Interviewer: The target is an acyl carrier protein from Streptomyces: MTVPTVPTREEIVAQLAEILHEVAGVVPAEVTEEKSLVEELDVDSLAMAEVIVVAEERFGIELPEEEMKDMRTVLDIVIRVEKRAAS

The starting design is a minibinder of 68 residues: MSREEIAELFRRLRAYGLSENSIARAISILSGDDEEKIREIIEDAERSDVSLEDLVDYIYDAIERRKQ

Structure prediction before any mutation:
């Protein structure tokens, strides 16, 4: 993999933990790939929209709105960030 | 979307330092309305020195009229 500017998965998870903490008050140490955003991290719809737009800005990407319903876990966001950052 | 939700997005996203493009995007995500339409409302309001309260009402009305 050639990654001159593409973040590693670990870097993406760390940045999402910071975003989730800032936007929704999530404890960063609780943010792991398998965590459900709504059920385990208590992220509501307003906070979710905020997380998405903050992530888009920080990673310099655009996440497709039609895929947002499929973003149930932290990993679901991570894989889409990876995909869009590698574009 | 309620007026309170729209106002909260402006307050929070401006506090995070995000652009009005990001605010329009967040409103589009939550409302399902056209992002460019929302962005144009915000840009027009800034040129007209409209209060945040009035801007929130303009966005709310645009979203509700589309749903009718």
């Amino acid at each position: 993999m050639t990654v001159p500017t593409v973040p590693t998965r670990e870097e993406i998870v760390a940045q999402l933990a910071e975003i989730l903490h800032e936007v929704a008050g999530v404890v960063p140490a609780e943010v792991t790939e398998e965590k459900s955003l709504v059920e385990e991290l208590d992220v509501d719809s307003l906070a979710m929209a905020e997380v998405i737009v903050v992530a888009e800005e920080r990673f310099g990407i655009e996440l497709p709105e039609e895929e947002m319903k499929d973003m149930r876990t932290v990993l679901d966001i991570v894989i889409r960030v990876e995909k869009r950052a590698a574009s | 979307m309620s007026r309170e939700e729209i106002a909260e997005l402006f307050r929070r996203l401006r506090a995070y330092g995000l652009s009005e493009n990001s605010i329009a995007r967040a409103i589009s995500i939550l409302s399902g309305d056209d992002e460019e339409k929302i962005r144009e409302i915000i840009e027009d309001a800034e040129r007209s020195d409209v209060s945040l309260e009035d801007l929130v009402d303009y966005i709310y009305d645009a979203i509700e009229r589309r749903k009718q």

Where do they meet?

Designer: On a mostly helical patch of the target, where hydrophobic V23, L46, A49, V53, V54 and M68 lie among acidic E50, E56, E57 and E62. The binder covers it with its first two helices and the loop between them. Every structure and outcome here is computed, and none is measured. Each step mutates the parent, the best design so far.

Interviewer: What does Y16->R do?

Designer: It is predicted to be neutral, so the parent stays. Tyrosine in binder helix 1 rests on target V23 and V54. Arginine keeps V23, hydrogen-bonds to the E22 backbone and forms a salt bridge with E50. Some neighbouring packing on target V53 and V54 disappears, which may cancel the gain.

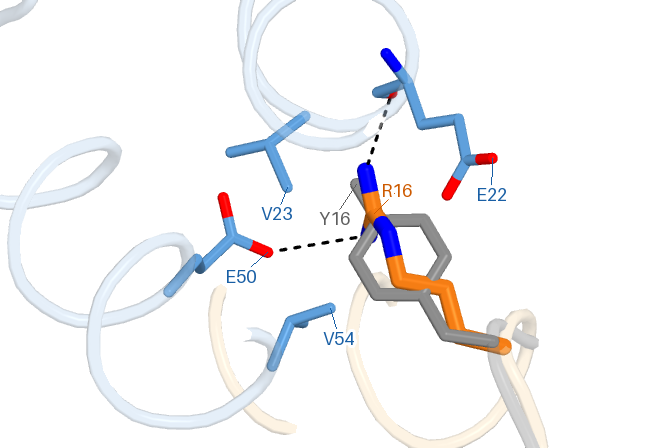
Y16->R beside target E22, V23, E50 and V54, with the old side chain gray, the new one orange and target residues blue. The close-ups each come from a single predicted structure, whose polar contacts are dashed; a bond that most other predictions lack is treated as absent in the text.

Interviewer: And S48->E?

Designer: Predicted affinity is about the same, and the mutation is dropped. Neither side chain at this position in binder helix 3 makes lasting contact with the target.

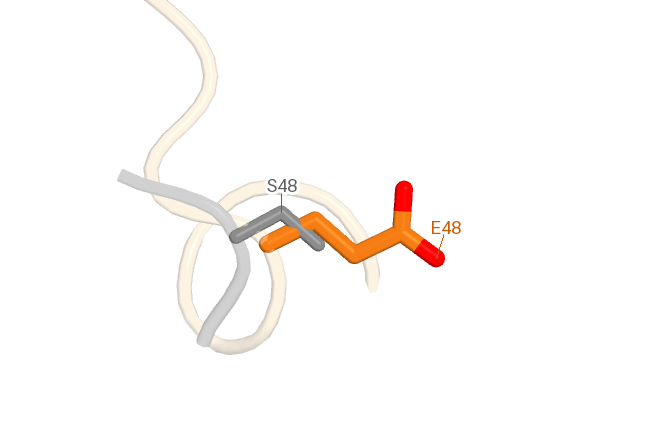
S48->E, with no target residue near enough to draw.

Interviewer: What about L9->Y + L18->F?

Designer: Predicted binding is far weaker. Binder L9 lies against target L46 and E50, and L18, in the loop, against V53, V54 and E57. The variant cannot be placed reliably on the target. The aromatic rings may be too bulky, though either could be responsible.

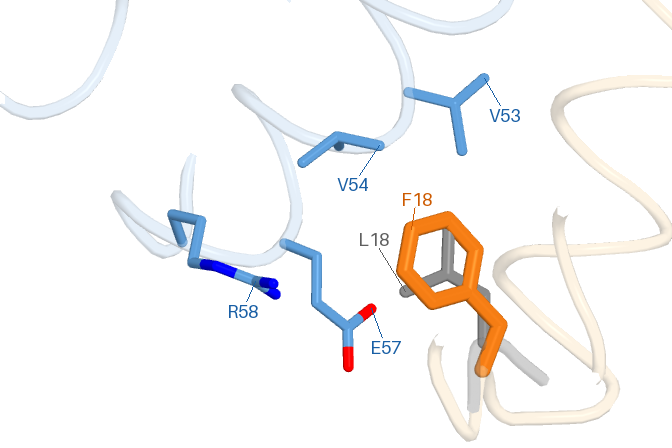
L18->F with target V53, V54, E57 and R58.

Interviewer: How does R12->L + S22->T fare?

Designer: It is expected to reduce affinity sharply. R12 in binder helix 1 forms a salt bridge with target E50 and a hydrogen bond to the V23 backbone. Leucine still touches E50 but can make neither bond. Threonine sits more firmly on target V53 than serine does, so the lost arginine is the likelier cause, though this step cannot separate them.

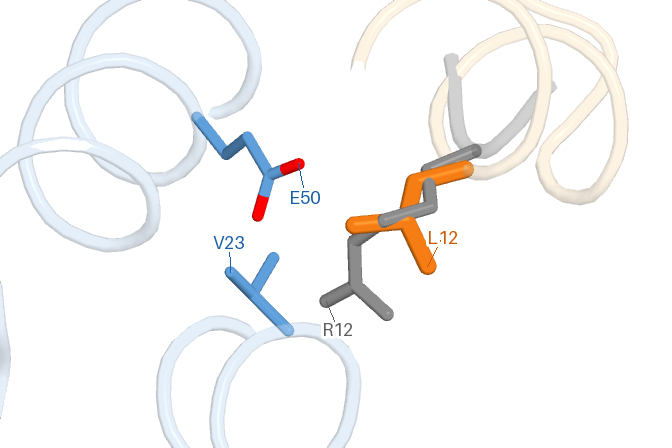
R12->L with target V23 and E50.

Interviewer: What happens with E8->D + A26->G?

Designer: Predicted affinity falls. Binder residue 8 only grazes target L46 either way. A26 in helix 2 sits on target V53, whereas glycine just brushes A49 and V53. Losing the methyl group may loosen the packing or the helix, despite new hydrogen bonds elsewhere, but aspartate could also contribute.

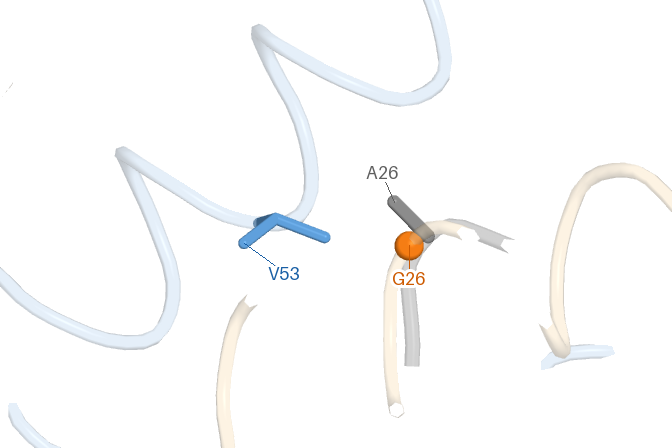
A26->G with target V53.

Interviewer: And L13->K + I29->V?

Designer: The predicted effect is strongly negative. Binder L13 covers target E50 and V53, and I29 meets A49 and M68. No dependable binding arrangement emerges for the variant. A charge in the hydrophobic contact and a shorter side chain at 29 are both plausible causes.

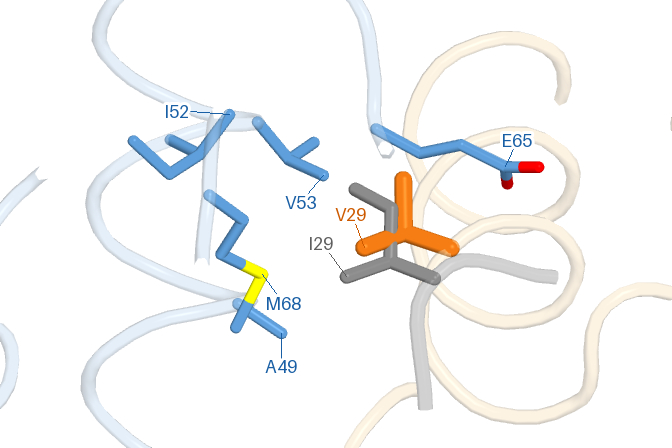
I29->V with target A49, I52, V53, E65 and M68.

Interviewer: What comes of M1->P + L18->M?

Designer: Predicted binding is stronger, and this becomes the parent. Binder residue 1 has no stable target contact in either form. Methionine at 18 meets the same target residues as leucine, V53, V54 and E57, while binder L30 leaves target A49. A flexible methionine might fit better, but the contacts do not explain the gain.

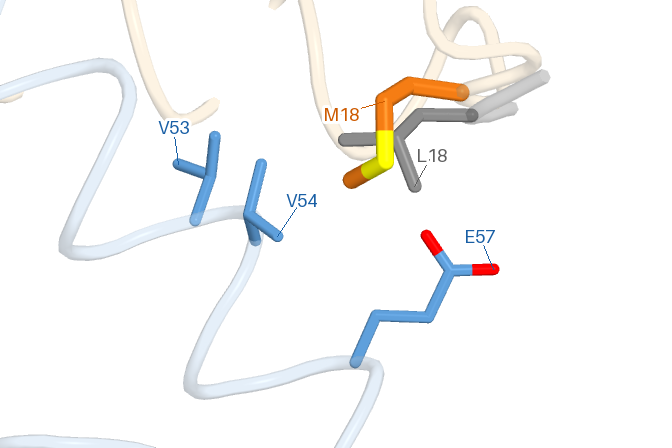
L18->M with target V53, V54 and E57.

Interviewer: What does Y16->R do on this parent?

Designer: Here it is expected to enhance affinity, and it is carried forward. Arginine gives up tyrosine's contact with target V23, keeps V54, and forms salt bridges with both E22 and E50. That seems to outweigh the nearby positive charge of target R58. On the starting design it loses V54 and bridges only E50, which suggests that a mutation's value depends on its surroundings.

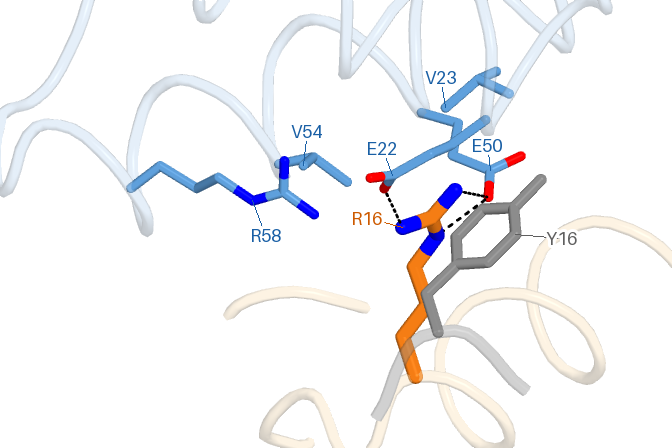
Y16->R with target E22, V23, E50, V54 and R58.

Interviewer: How about I29->F + L30->F?

Designer: Predicted affinity falls steeply. In binder helix 2, I29 touches target A49, I52 and M68. Phenylalanine there trades A49 for V53 and E65, while F30 adds target L46 to S45. Binder R25 loses its salt bridge to target E62, so the two rings may be shifting the helix.

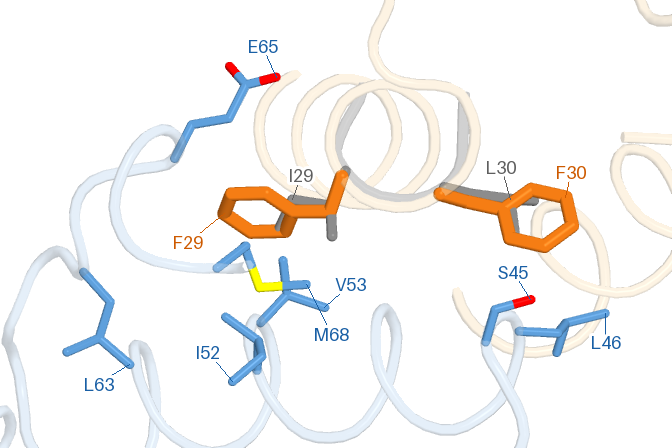
I29->F + L30->F with target S45, L46, I52, V53, L63, E65 and M68.

Interviewer: And I29->F alone?

Designer: It is predicted to be deleterious, though less so than the pair. The ring keeps isoleucine's partners and also reaches target V53, E56, L63 and E65, but binder R25 loses its hold on V53 and its bridge to E62. The ring probably crowds that arginine, so touching more of the target need not help. L30->F apparently adds a further cost in the pair.

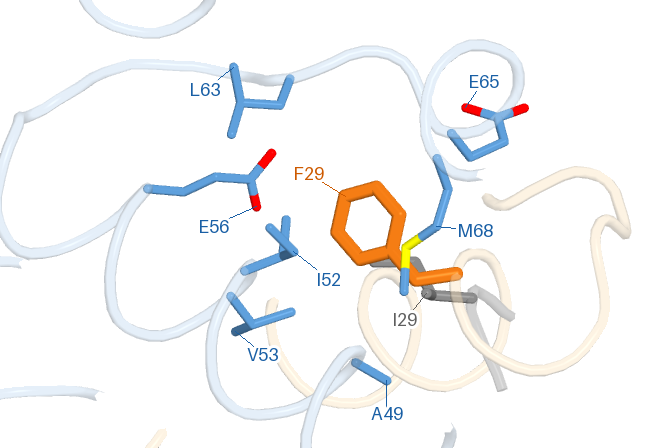
I29->F with target A49, I52, V53, E56, L63, E65 and M68.

Interviewer: What about R12->Y + I29->M?

Designer: Predicted binding is weaker. Tyrosine lies on target V23 and E50 without arginine's salt bridge, and binder R16 loses its bridge to E50 too. Methionine exchanges target A49 for E65. Either the lost charge pairing or the altered fit at 29 could account for it.

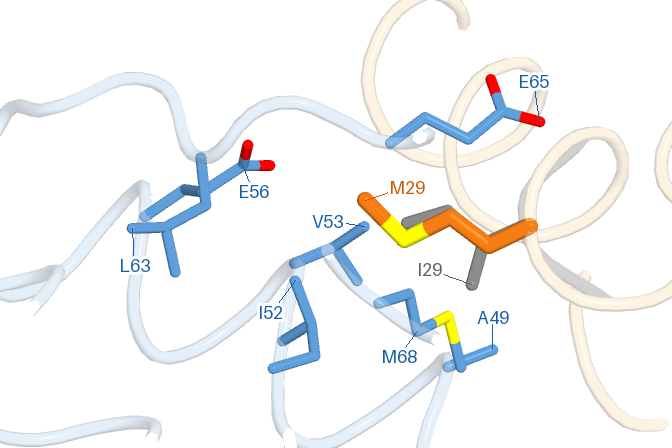
I29->M with target A49, I52, V53, E56, L63, E65 and M68.

Interviewer: What does R16->E give?

Designer: A negative predicted effect. Arginine pairs with target E22 and E50 and leans on V54, whereas glutamate holds no consistent contact. Those two acids probably repel it, and target R58 evidently offers no substitute pairing.

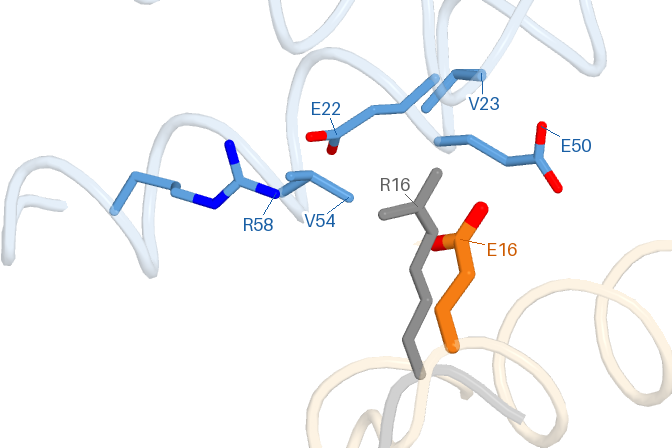
R16->E with target E22, V23, E50, V54 and R58.

Interviewer: And E5->P + R25->Y?

Designer: This is expected to reduce affinity greatly. In the parent, binder E5 touches target L46, while R25 lies on V53, bridges E56 and E62, and hydrogen-bonds to the L63 backbone. The variant's position on the target is uncertain. Tyrosine cannot form those salt bridges, and proline may disturb helix 1, so both are suspects.

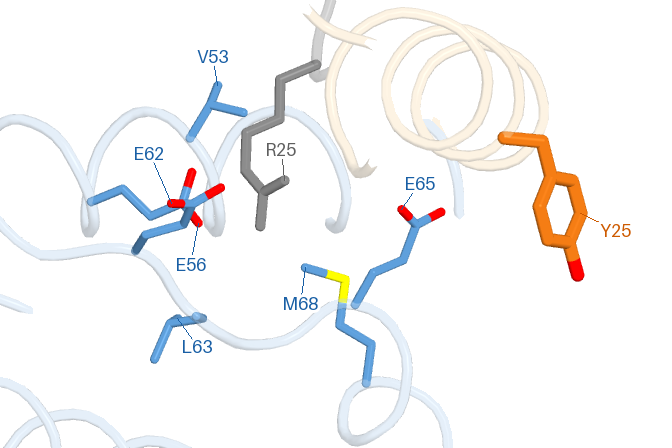
R25->Y laid onto the parent's pose, with target V53, E56, E62, L63, E65 and M68.

Interviewer: How does R12->K + A26->G turn out?

Designer: Predicted affinity holds roughly level, and the parent stays. Lysine loses target L46 but keeps the E50 salt bridge, suggesting that charge matters most at binder position 12. Glycine again has only a glancing contact with target A49 and V53, so it is tolerable in at least this combination.

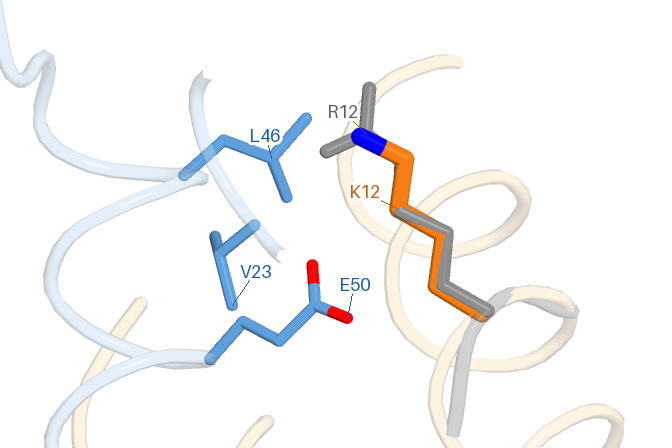
R12->K with target V23, L46 and E50.

Interviewer: What about L9->N?

Designer: It is predicted to be highly deleterious. Leucine in binder helix 1 lies against target E50. Asparagine hydrogen-bonds to E50 and touches L46, but binder E8, L13 and R16 lose their packing on target L46, V53 and V54, respectively. Leucine may seat the whole helix in a way that a small polar residue cannot.

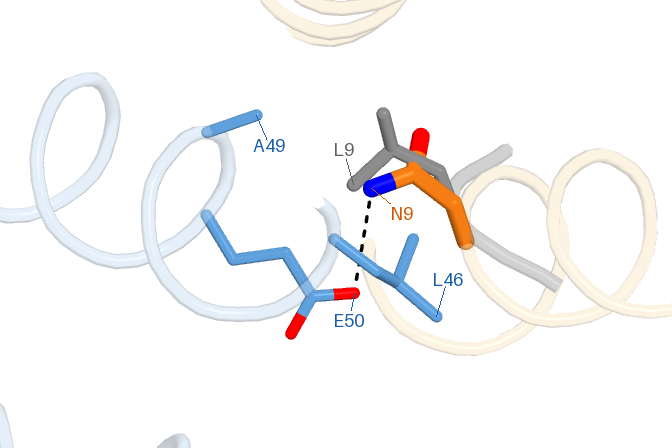
L9->N with target L46, A49 and E50.

Interviewer: And S22->K + R66->A?

Designer: Predicted affinity rises, and both mutations are kept. S22 in binder helix 2 only skims target V53 and E57, whereas lysine reaches E56 to form a salt bridge. Residue 66 in helix 4 has no persistent target contact before or after. The new bridge is the likelier explanation, though it is not isolated.

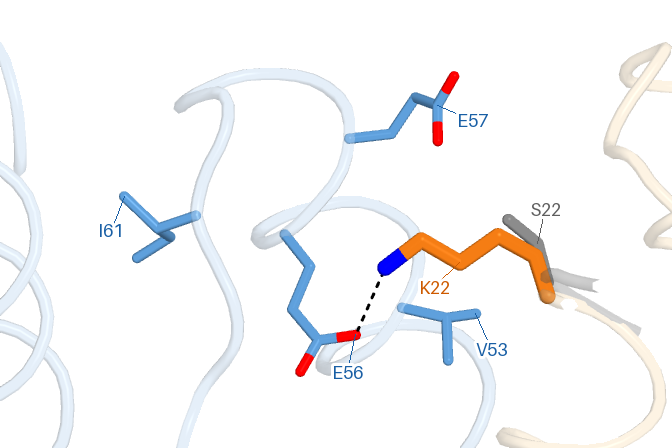
S22->K with target V53, E56, E57 and I61.

Interviewer: Which design is best overall?

Designer: The one carrying M1->P + Y16->R + L18->M + S22->K + R66->A. Its predicted binding is far stronger than the starting design's, and its interface is modelled with confidence. Its sequence is: PSREEIAELFRRLRARGMSENKIARAISILSGDDEEKIREIIEDAERSDVSLEDLVDYIYDAIERAKQ

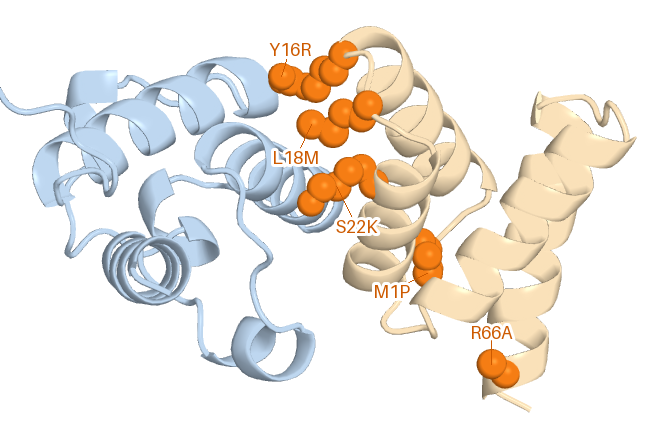
The whole final complex, with the target pale blue, the binder pale orange and side chains that differ from the start as orange spheres.

Interviewer: What does this target want from a binder?

Designer: The predictions favor an aliphatic centre bordered by positive charges. In the centre, binder L9 and L13 cover target L46, E50 and V53, and M18 lies across V53, V54 and E57. From binder helix 2, small A26 sits on target V53, I29 fits against A49, I52 and M68, and L30 meets S45 and L46.

Around them, long basic side chains pair with the target's glutamates: binder R12 with E50, R16 with E22 and E50, and K22 and R25 with E56. Binder R25 also hydrogen-bonds to the target's L63 backbone, and lysine appears acceptable at position 12.

The predictions disfavor glutamate at binder position 16, asparagine at 9 and phenylalanine at 29. Less directly, the paired mutations argue against removing the charge at 12 or 25, adding one at 13, or placing aromatic rings at 9, 18 or 30. They favor new contacts that leave the neighbouring packing and salt bridges largely intact.